Side-chain swaps in a minibinder against a putative thioesterase

The target is a putative thioesterase domain-containing protein from Zetaproteobacteria, and the sequence used may represent a single domain of it. Its site spans a set of β-strands and the neighboring helices, combining nonpolar surface with several positively charged side chains.

Target sequence: MQTYLHEHIPITAHFGIEVVSFQNSEIRLRAPLAANINHRDTAFGGSISSIGIMAGWSIIHFTLTRLGLASRIVIQHSSTSYTAPGDADFDAVATLPDAQQWERFCAMIKRKGRARITLPSTIIIGDRVIAKHEGVFVAILNDRL

Starting minibinder, 63 residues: GDEDEEDGDFDPENDPEYNAFMAFVEAVLKNGGKWDESLAKYMPKSMSFFEFFMFLLQLQQAR

Structure prediction before any mutation:
């Protein structure tokens, strides 16, 4: 998964993004502060937003690929609320929605070749929330491209 | 067809913002996933530069 991200979305390598875990319908990414520091020794807001987007993108991408629904996943809308400074390495955590919402999303992809889903992600340092992200993602089934 | 019978808040046939975004996606894909200034006329007015930048990176992924 991490190698896939770095090879296909090279900016994730420049940010130093790592895949910490992907299990139980949850993905956790990590970025080092050192590669994403601003002039005040805290995390750059653009890096925080980027890892938030990538958490949502990654859980959709890898889950659809495992289901045989490999798709191009793109962001339509992105919103980030910054709630505390990022003063250490930071994680982005995203989870799949409930099974009913996820099944409707997959069914729409199968039927129409495309679907839209809104996913939140949370940016954290340890147990402390430093930002909340919401992404509107569109999946376009590769077989329909 | 199987219309949205679950009282869903999403109907692609009646969502002009989604339809405009999909037209933009299709225009970029027809250009090999690469940005060209001639595609600017398809870009949604509400799309921020950051959303556009991340969109292009995500669209250009290879198998």
């Amino acid at each position: 998964m991490q190698t896939y991200l770095h090879e296909h979305i090279p900016i994730t390598a420049h940010f130093g993004i790592e895949v910490v875990s992907f299990q139980n319908s949850e993905i956790r990414l990590r970025a080092p502060l050192a590669a994403n520091i601003n002039h005040r020794d805290t995390a750059f807001g653009g890096s925080i937003s980027s890892i938030g987007i990538m958490a949502g993108w990654s859980i959709i991408h890898f889950t659809l690929t495992r289901l045989g629904l490999a798709s191009r996943i793109v962001i339509q809308h992105s919103s980030t609320s910054y709630t505390a400074p990022g003063d250490a390495d930071f994680d982005a955590v995203a989870t799949l929605p409930d099974a009913q919402q996820w099944e409707r999303f997959c069914a729409m992809i199968k039927r129409k070749g495309r679907a839209r889903i809104t996913l939140p992600s949370t940016i954290i340092i340890g147990d402390r929330v430093i930002a909340k992200h919401e992404g509107v993602f569109v999946a376009i089934l590769n077989d329909r491209l | 067809g199987d219309e949205d019978e679950e009282d869903g808040d999403f109907d692609p046939e009646n969502d002009p913002e989604y339809n405009a975004f999909m037209a933009f996606v299709e225009a970029v894909l027809k250009n090999g996933g690469k940005w060209d200034e001639s595609l600017a006329k398809y870009m949604p007015k509400s799309m921020s530069f950051f959303e556009f930048f991340m969109f292009l990176l995500q669209l250009q992924q290879a198998r």

The target's strands contribute Val74, Ile75, Val138 and Ile140, the polar stretch from Gln76 to Ser78, and Arg72, Arg114 and Arg116. Its helices add His8, Ile53, Met54, Trp57 and Arg104, among others. The binder meets this surface mainly through helices 2 and 4, with further contacts from helix 1 and its loops.

All structures and outcomes here are computed predictions, and none has been checked by experiment. Each mutant is made from, and compared with, the best design so far, called the reference. Swaps are always in the binder, and residues of the target are identified as such.

1. Phe21→Tyr in helix 2, with Phe50→Ile and Phe55→Asp in helix 4, is disfavored by the calculation. In the reference, Phe21 rests on target Val74, Ile75, Gln76 and Val138, Phe50 on target Ser49, Ser50 and Ile53, and Phe55 on target Val74. The mutant cannot be placed reliably, so its contacts are unknown. Adding polar groups to a largely nonpolar interface is a plausible cost, but no single swap can be blamed.

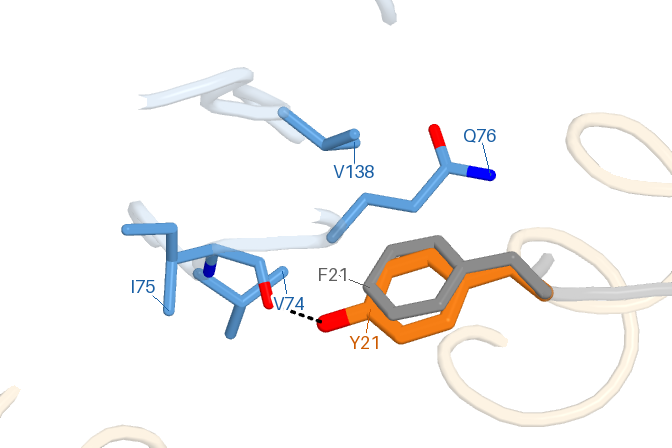
Phe21→Tyr beside target Val74, Ile75, Gln76 and Val138, with the old side chain in gray, the new one in orange and target residues in blue. Dashes in these pictures mark polar contacts in a single prediction; some don't hold up in repeat predictions, and the text doesn't count them.

2. Phe21→Tyr alone underperforms in silico. Only a hydroxyl is added to the ring that lies across the target's strands, yet the binding arrangement becomes uncertain. The surface around target Val74 and Val138 may lack the room or the hydrogen-bond partner that this group needs.

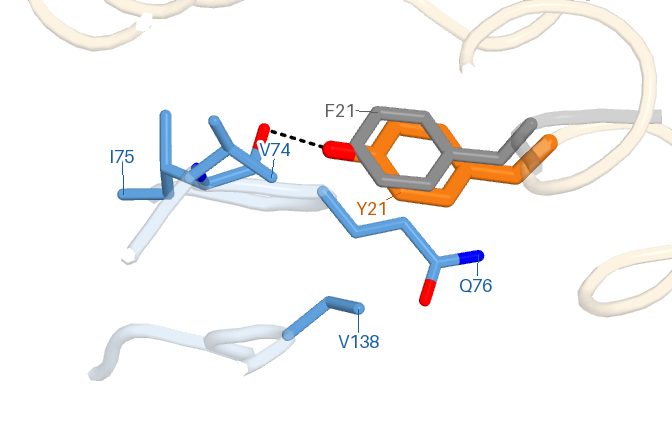
Phe21→Tyr with target Val74, Ile75, Gln76 and Val138.

3. Glu51→Leu, Gln58→Phe and Leu59→Trp, all in helix 4, together leave the prediction about level and are not kept. Leu51 only grazes the target and cannot make the glutamate's hydrogen bond to the target Ser78 backbone. Phe58 gives up a hydrogen bond to the target Ile75 backbone but additionally reaches target Ile9, Ile53 and Met54. Trp59 leans on target Arg72, losing the backbone hydrogen bond to it and the contact with target Val74. Some packing by binder Phe50, Met54 and Leu57 also disappears, so gains and losses may cancel.

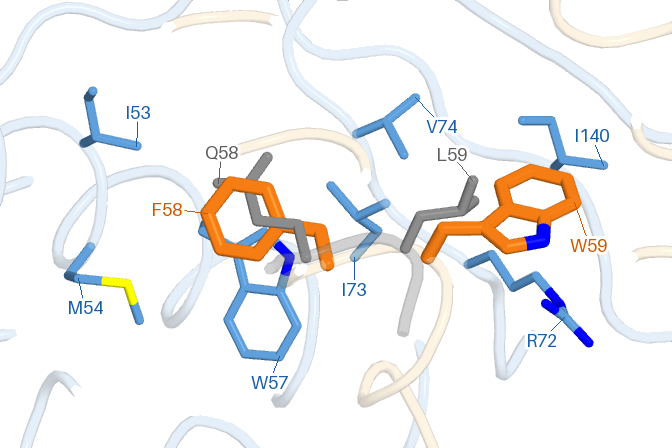
Gln58→Phe and Leu59→Trp among target Ile53, Met54, Trp57, Arg72 and Val74.

4. Asp2→Ala in helix 1, Leu59→Phe in helix 4 and Ala62→Gln in the C-terminal tail give a predicted loss. Asp2 has no lasting partner in the reference, whereas Leu59 touches target Val74, and the backbones of Leu59 and Ala62 hydrogen-bond to target Arg72 and His8, respectively. Bulkier side chains might disturb this close approach, but there is no dependable model of the mutant complex to show it.

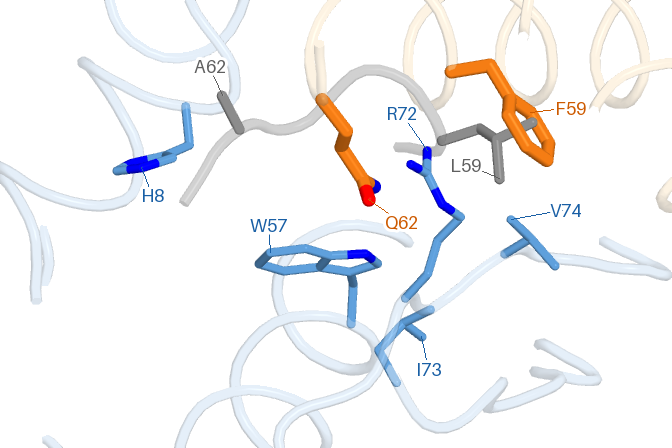
Ala62→Gln and Leu59→Phe near target His8, Trp57, Arg72 and Val74.

5. Asp15→Asn in the loop before helix 2, combined with Phe21→Leu and Arg63→Lys, is expected to hurt. Asparagine lacks the charge behind the salt bridge to target Arg116, and leucine offers less surface than phenylalanine to target Val74 and Val138. The terminal Arg63 only brushes the target. The mutant's placement is unresolved, and although the first two swaps are the likelier causes, their effects are not separated.

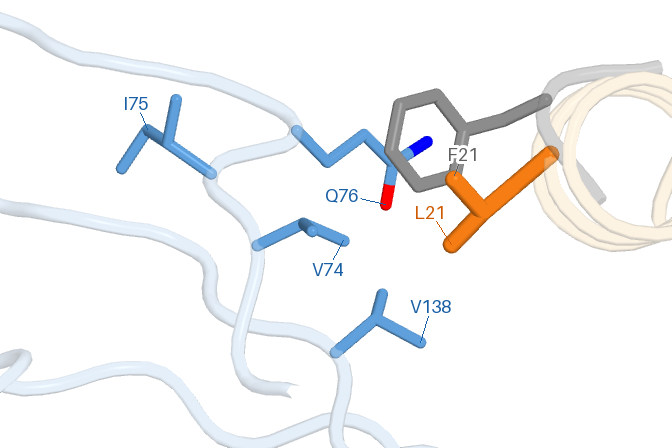
Phe21→Leu with target Val74, Ile75, Gln76 and Val138.

6. The mutant carrying Phe55→Met, Gln58→Trp and Arg63→Phe is disfavored. Methionine replaces a rigid ring on target Val74 with a flexible chain, while tryptophan brings a large indole to the spot where Gln58 meets target Trp57, Val74 and Ile75. Lost packing or crowding could be responsible, though the calculation settles on no clear arrangement that would distinguish them.

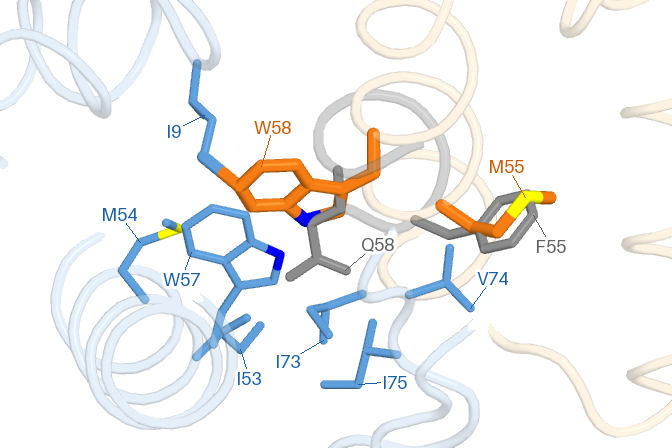
Gln58→Trp and Phe55→Met near target Ile53, Met54, Trp57, Val74 and Ile75.

7. Glu6→Thr in helix 1 makes no appreciable difference to the prediction and is not retained. The salt bridge to target Arg104 disappears and Thr6 finds no stable partner, while binder Glu13 pairs with target Lys112. Either the original ion pair contributes little, as is common for exposed ones, or the new pair compensates.

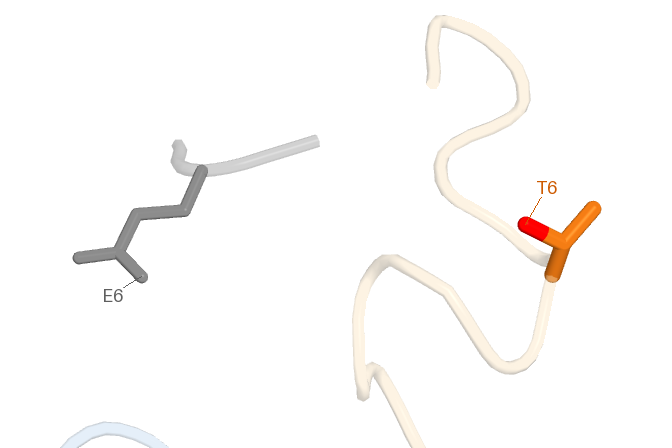
Glu6→Thr, with the earlier binder overlaid on the new pose and no target residue near enough to draw.

8. Tyr18→Ala in helix 2 underperforms the reference in silico. Tyr18 lies against target Arg116 and Val138, and once it is cut back to a methyl group the binder has no well-defined position. The ring probably provides a broad surface for the arginine and valine side chains that alanine cannot supply.

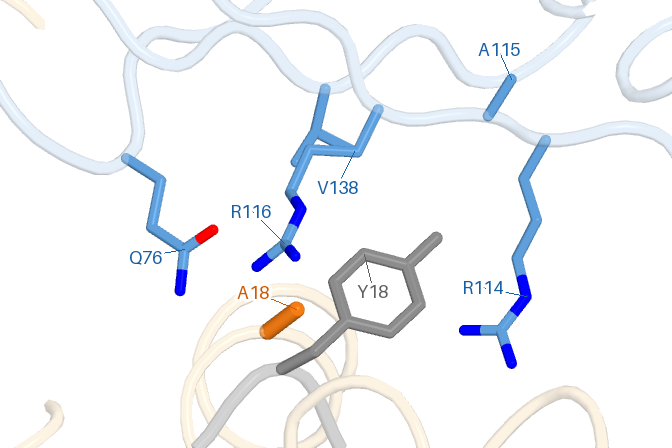
Tyr18→Ala facing target Gln76, Arg114, Arg116 and Val138.

9. Gln58→Leu in helix 4 produces a large predicted gain and becomes the reference. Leu58 keeps the contacts with target Trp57, Val74 and Ile75 but forfeits the hydrogen bond to the target Ile75 backbone. Elsewhere, binder Met22 reaches target Val138, and binder Met54 loses touch with target Met54. The likely explanation is that burying an amide among these nonpolar residues costs more than its hydrogen bond repays, whereas leucine, of similar size, sheds water readily.

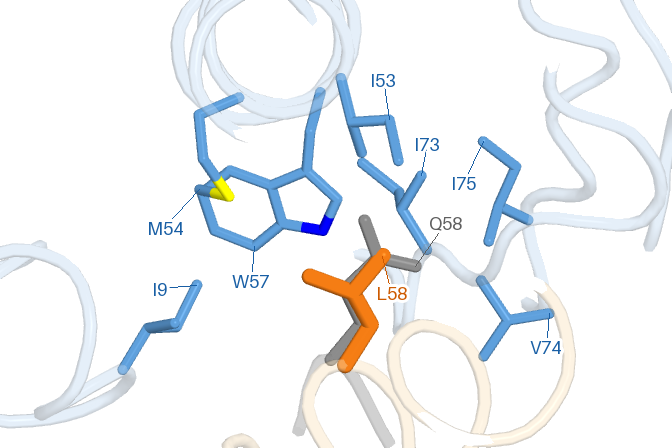
Gln58→Leu among target Ile53, Met54, Trp57, Val74 and Ile75.

10. Glu51→Asp in helix 4 is roughly neutral in the calculation, and the reference stands. The shorter acid preserves contact with target His77 and Ser78, including the hydrogen bond to the serine backbone, and adds one to its side chain. This may be offset by the loss of binder Glu17's hydrogen bond to target His77 and of binder Met22's contact with target Val138.

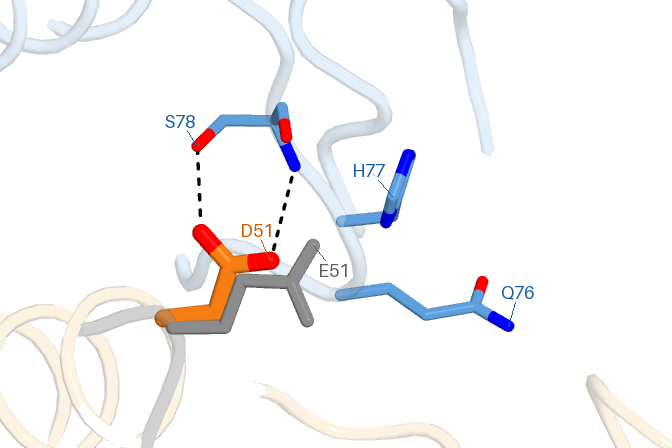
Glu51→Asp beside target Gln76, His77 and Ser78.

11. Glu13→Asp in the loop, with Tyr18→Asp and Leu29→Arg in helix 2, is strongly disfavored by the calculation. In the reference, the Glu13 backbone hydrogen-bonds to target Arg116, Tyr18 covers target Arg116 and Val138, and Leu29 meets target Leu145. No trustworthy complex emerges for the mutant. Replacing packing residues with charged ones is probably costly, in line with the ring's removal in mutant 8, but each swap's share is unknown.

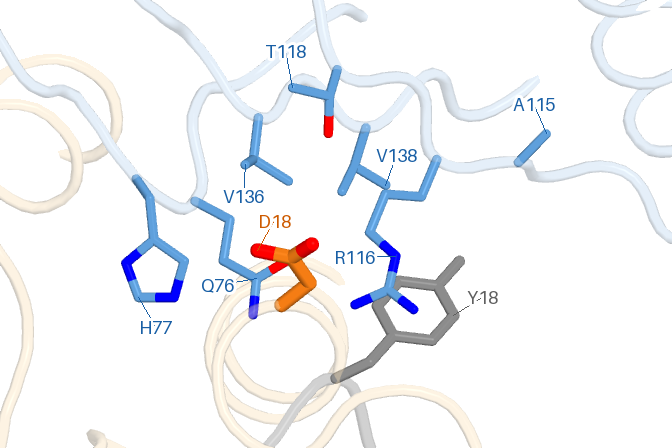
Tyr18→Asp near target Gln76, Arg116, Thr118 and Val138.

12. Asp2→Ser, Gly8→Pro and Glu51→Asp together outperform the reference in silico, and all three are carried forward with Leu58. Ser2, like Asp2, has no persistent target contact. Pro8, in the loop after helix 1, makes a backbone hydrogen bond to target Arg116 that glycine lacked. Nearby, binder Asp4 and Asp7 form salt bridges with target Arg104, and binder Asp9 settles against target Arg116. Asp51 adds hydrogen bonds to target His77 and Ser78, while binder Glu17 loses its bond to that histidine. Proline may stiffen the acidic loop in a useful shape, but it is not tested alone, and Asp51, though neutral by itself, could contribute in combination.

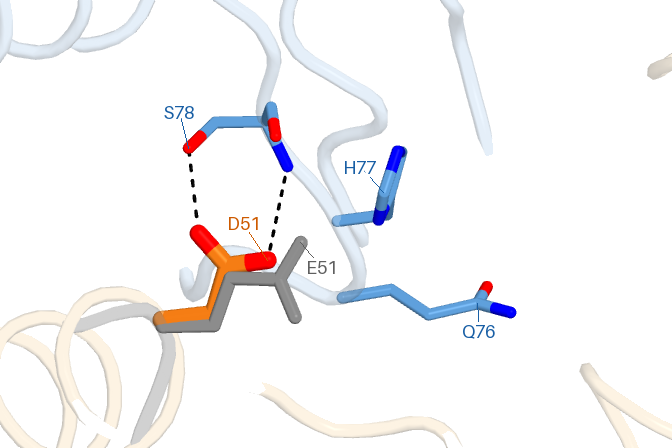
Glu51→Asp with target Gln76, His77 and Ser78.

13. Glu5→Ser in helix 1 is computed to be on a par with the new reference and is set aside. Neither side chain engages the target steadily. The salt bridge from binder Asp4 to target Arg104 is lost without evident cost, suggesting that this pair is dispensable.

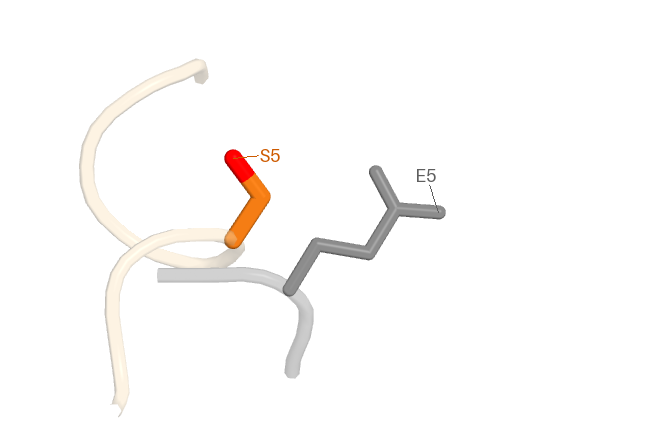
Glu5→Ser, with no target residue close enough to be shown.

14. Phe55→Tyr in helix 4 is a predicted loss. Both rings sit on target Val74, so the contacts do not explain the result. As at binder position 21, a hydroxyl may be poorly accommodated next to this nonpolar strand surface.

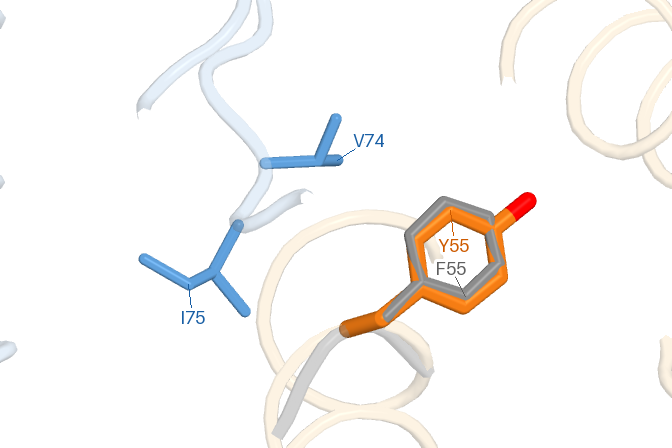
Phe55→Tyr beside target Val74 and Ile75.

15. Arg63→Gln at the C-terminus is expected neither to help nor to hurt, and is not adopted. Neither residue holds a lasting contact with the target, so the side chain's positive charge appears to matter little.

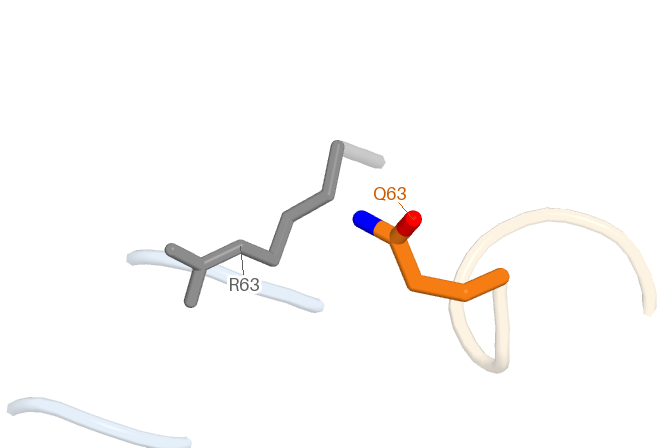
Arg63→Gln, with the earlier binder overlaid on the new pose and no target residue within drawing range.

16. Tyr18→Arg brings a large predicted loss. Arg18 still touches target Arg116, but places a like charge beside it and no longer contacts target Val138. Binder Pro8 and Asp9 also lose their hold on target Arg116, and binder Asp4 its salt bridge to target Arg104. Repulsion and the missing ring probably combine to unsettle this part of the interface.

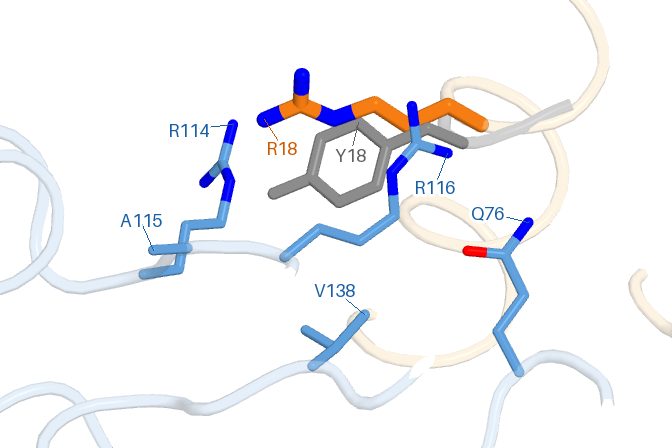
Tyr18→Arg facing target Gln76, Arg114, Arg116 and Val138.

17. With Gln61→Ala, just past helix 4, the prediction is essentially unchanged and the reference stays. Gln61 lies against target His8 and Arg72, whereas Ala61 touches target His8 and Ile9, and binder Leu59 picks up packing against target Arg72. The amide seems unnecessary at this edge of the site.

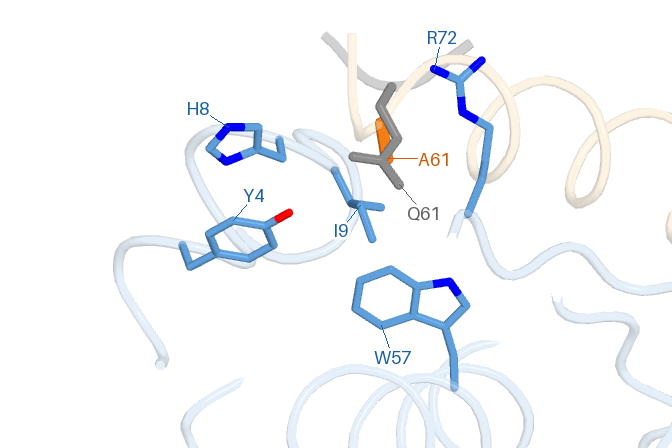
Gln61→Ala near target Tyr4, His8, Ile9, Trp57 and Arg72.

18. Tyr18→Phe about matches the reference in silico and does not replace it. Phe18 retains the contacts with target Arg116 and Val138 and extends to target Arg114, which also gains a salt bridge from binder Glu13. Binder Gln61 loses contact with target His8. Set beside the alanine and arginine results, this suggests that the aromatic ring is what matters at position 18 and that the hydroxyl is optional.

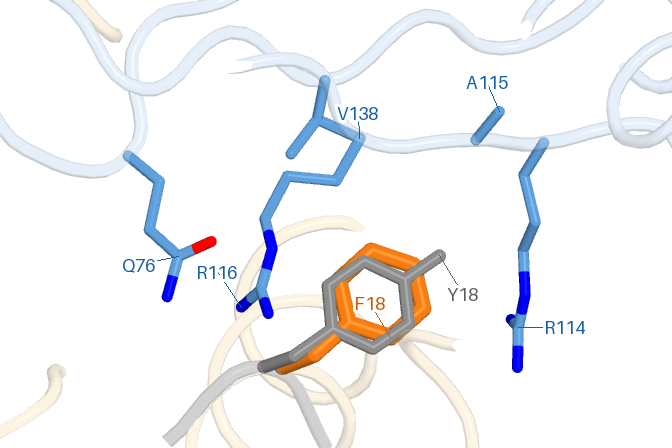
Tyr18→Phe facing target Gln76, Arg114, Arg116 and Val138.

19. Arg63→Ile yields no clear predicted change and is not kept. Where arginine had no steady partner, Ile63 rests on target His8 and hydrogen-bonds to it through the backbone. These contacts bring no evident benefit, perhaps because ordering a flexible chain end carries its own cost.

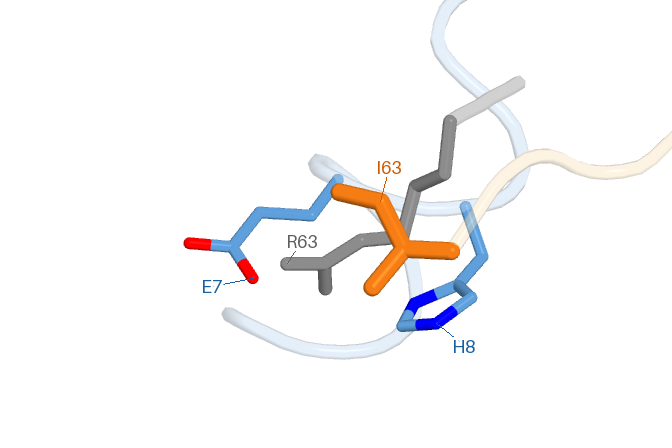
Arg63→Ile beside target Glu7 and His8.

The best design overall is mutant 12, which the calculation strongly favors over the start and whose interface is modelled with confidence. It carries Asp2→Ser, Gly8→Pro, Glu51→Asp and Gln58→Leu.

Final sequence: GSEDEEDPDFDPENDPEYNAFMAFVEAVLKNGGKWDESLAKYMPKSMSFFDFFMFLLLLQQAR

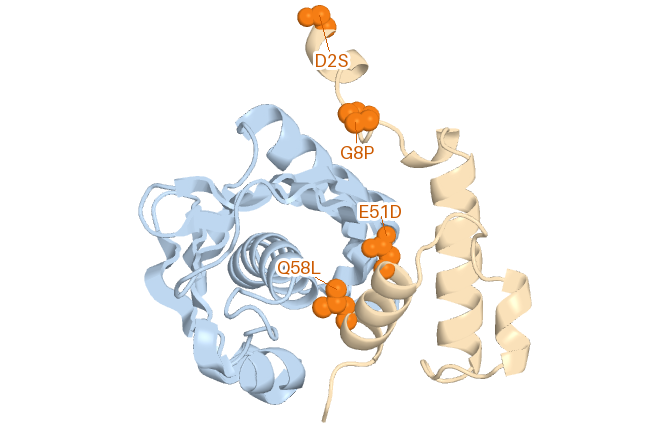
The whole final complex, with the target in pale blue, the binder in pale orange and side chains that differ from the start as orange spheres.

The predictions favor a binder that covers the nonpolar center of the site with nonpolar side chains. The clearest preference is for leucine over glutamine at binder position 58, against target Trp57, Val74 and Ile75, even at the price of a hydrogen bond. Aromatic residues there bring no gain, although they appear only alongside other swaps. Phenylalanine is preferred to tyrosine at binder positions 21 and 55, both on target Val74. Position 18 calls for an aromatic ring, either tyrosine or phenylalanine, against target Arg116 and Val138.

Around this center, the favored design presents acidic residues to target Arg104, Lys112, Arg114 and Arg116. It has proline at binder position 8 and aspartate at position 51, the latter bonding to target His77 and Ser78, though their predicted benefit is seen only in a combined mutant. Binder positions 5, 6, 61 and 63 tolerate the single swaps tried. The predictions argue against adding a hydroxyl at position 21 or 55, against removing the ring at position 18, and especially against replacing that ring with a positive charge beside target Arg116.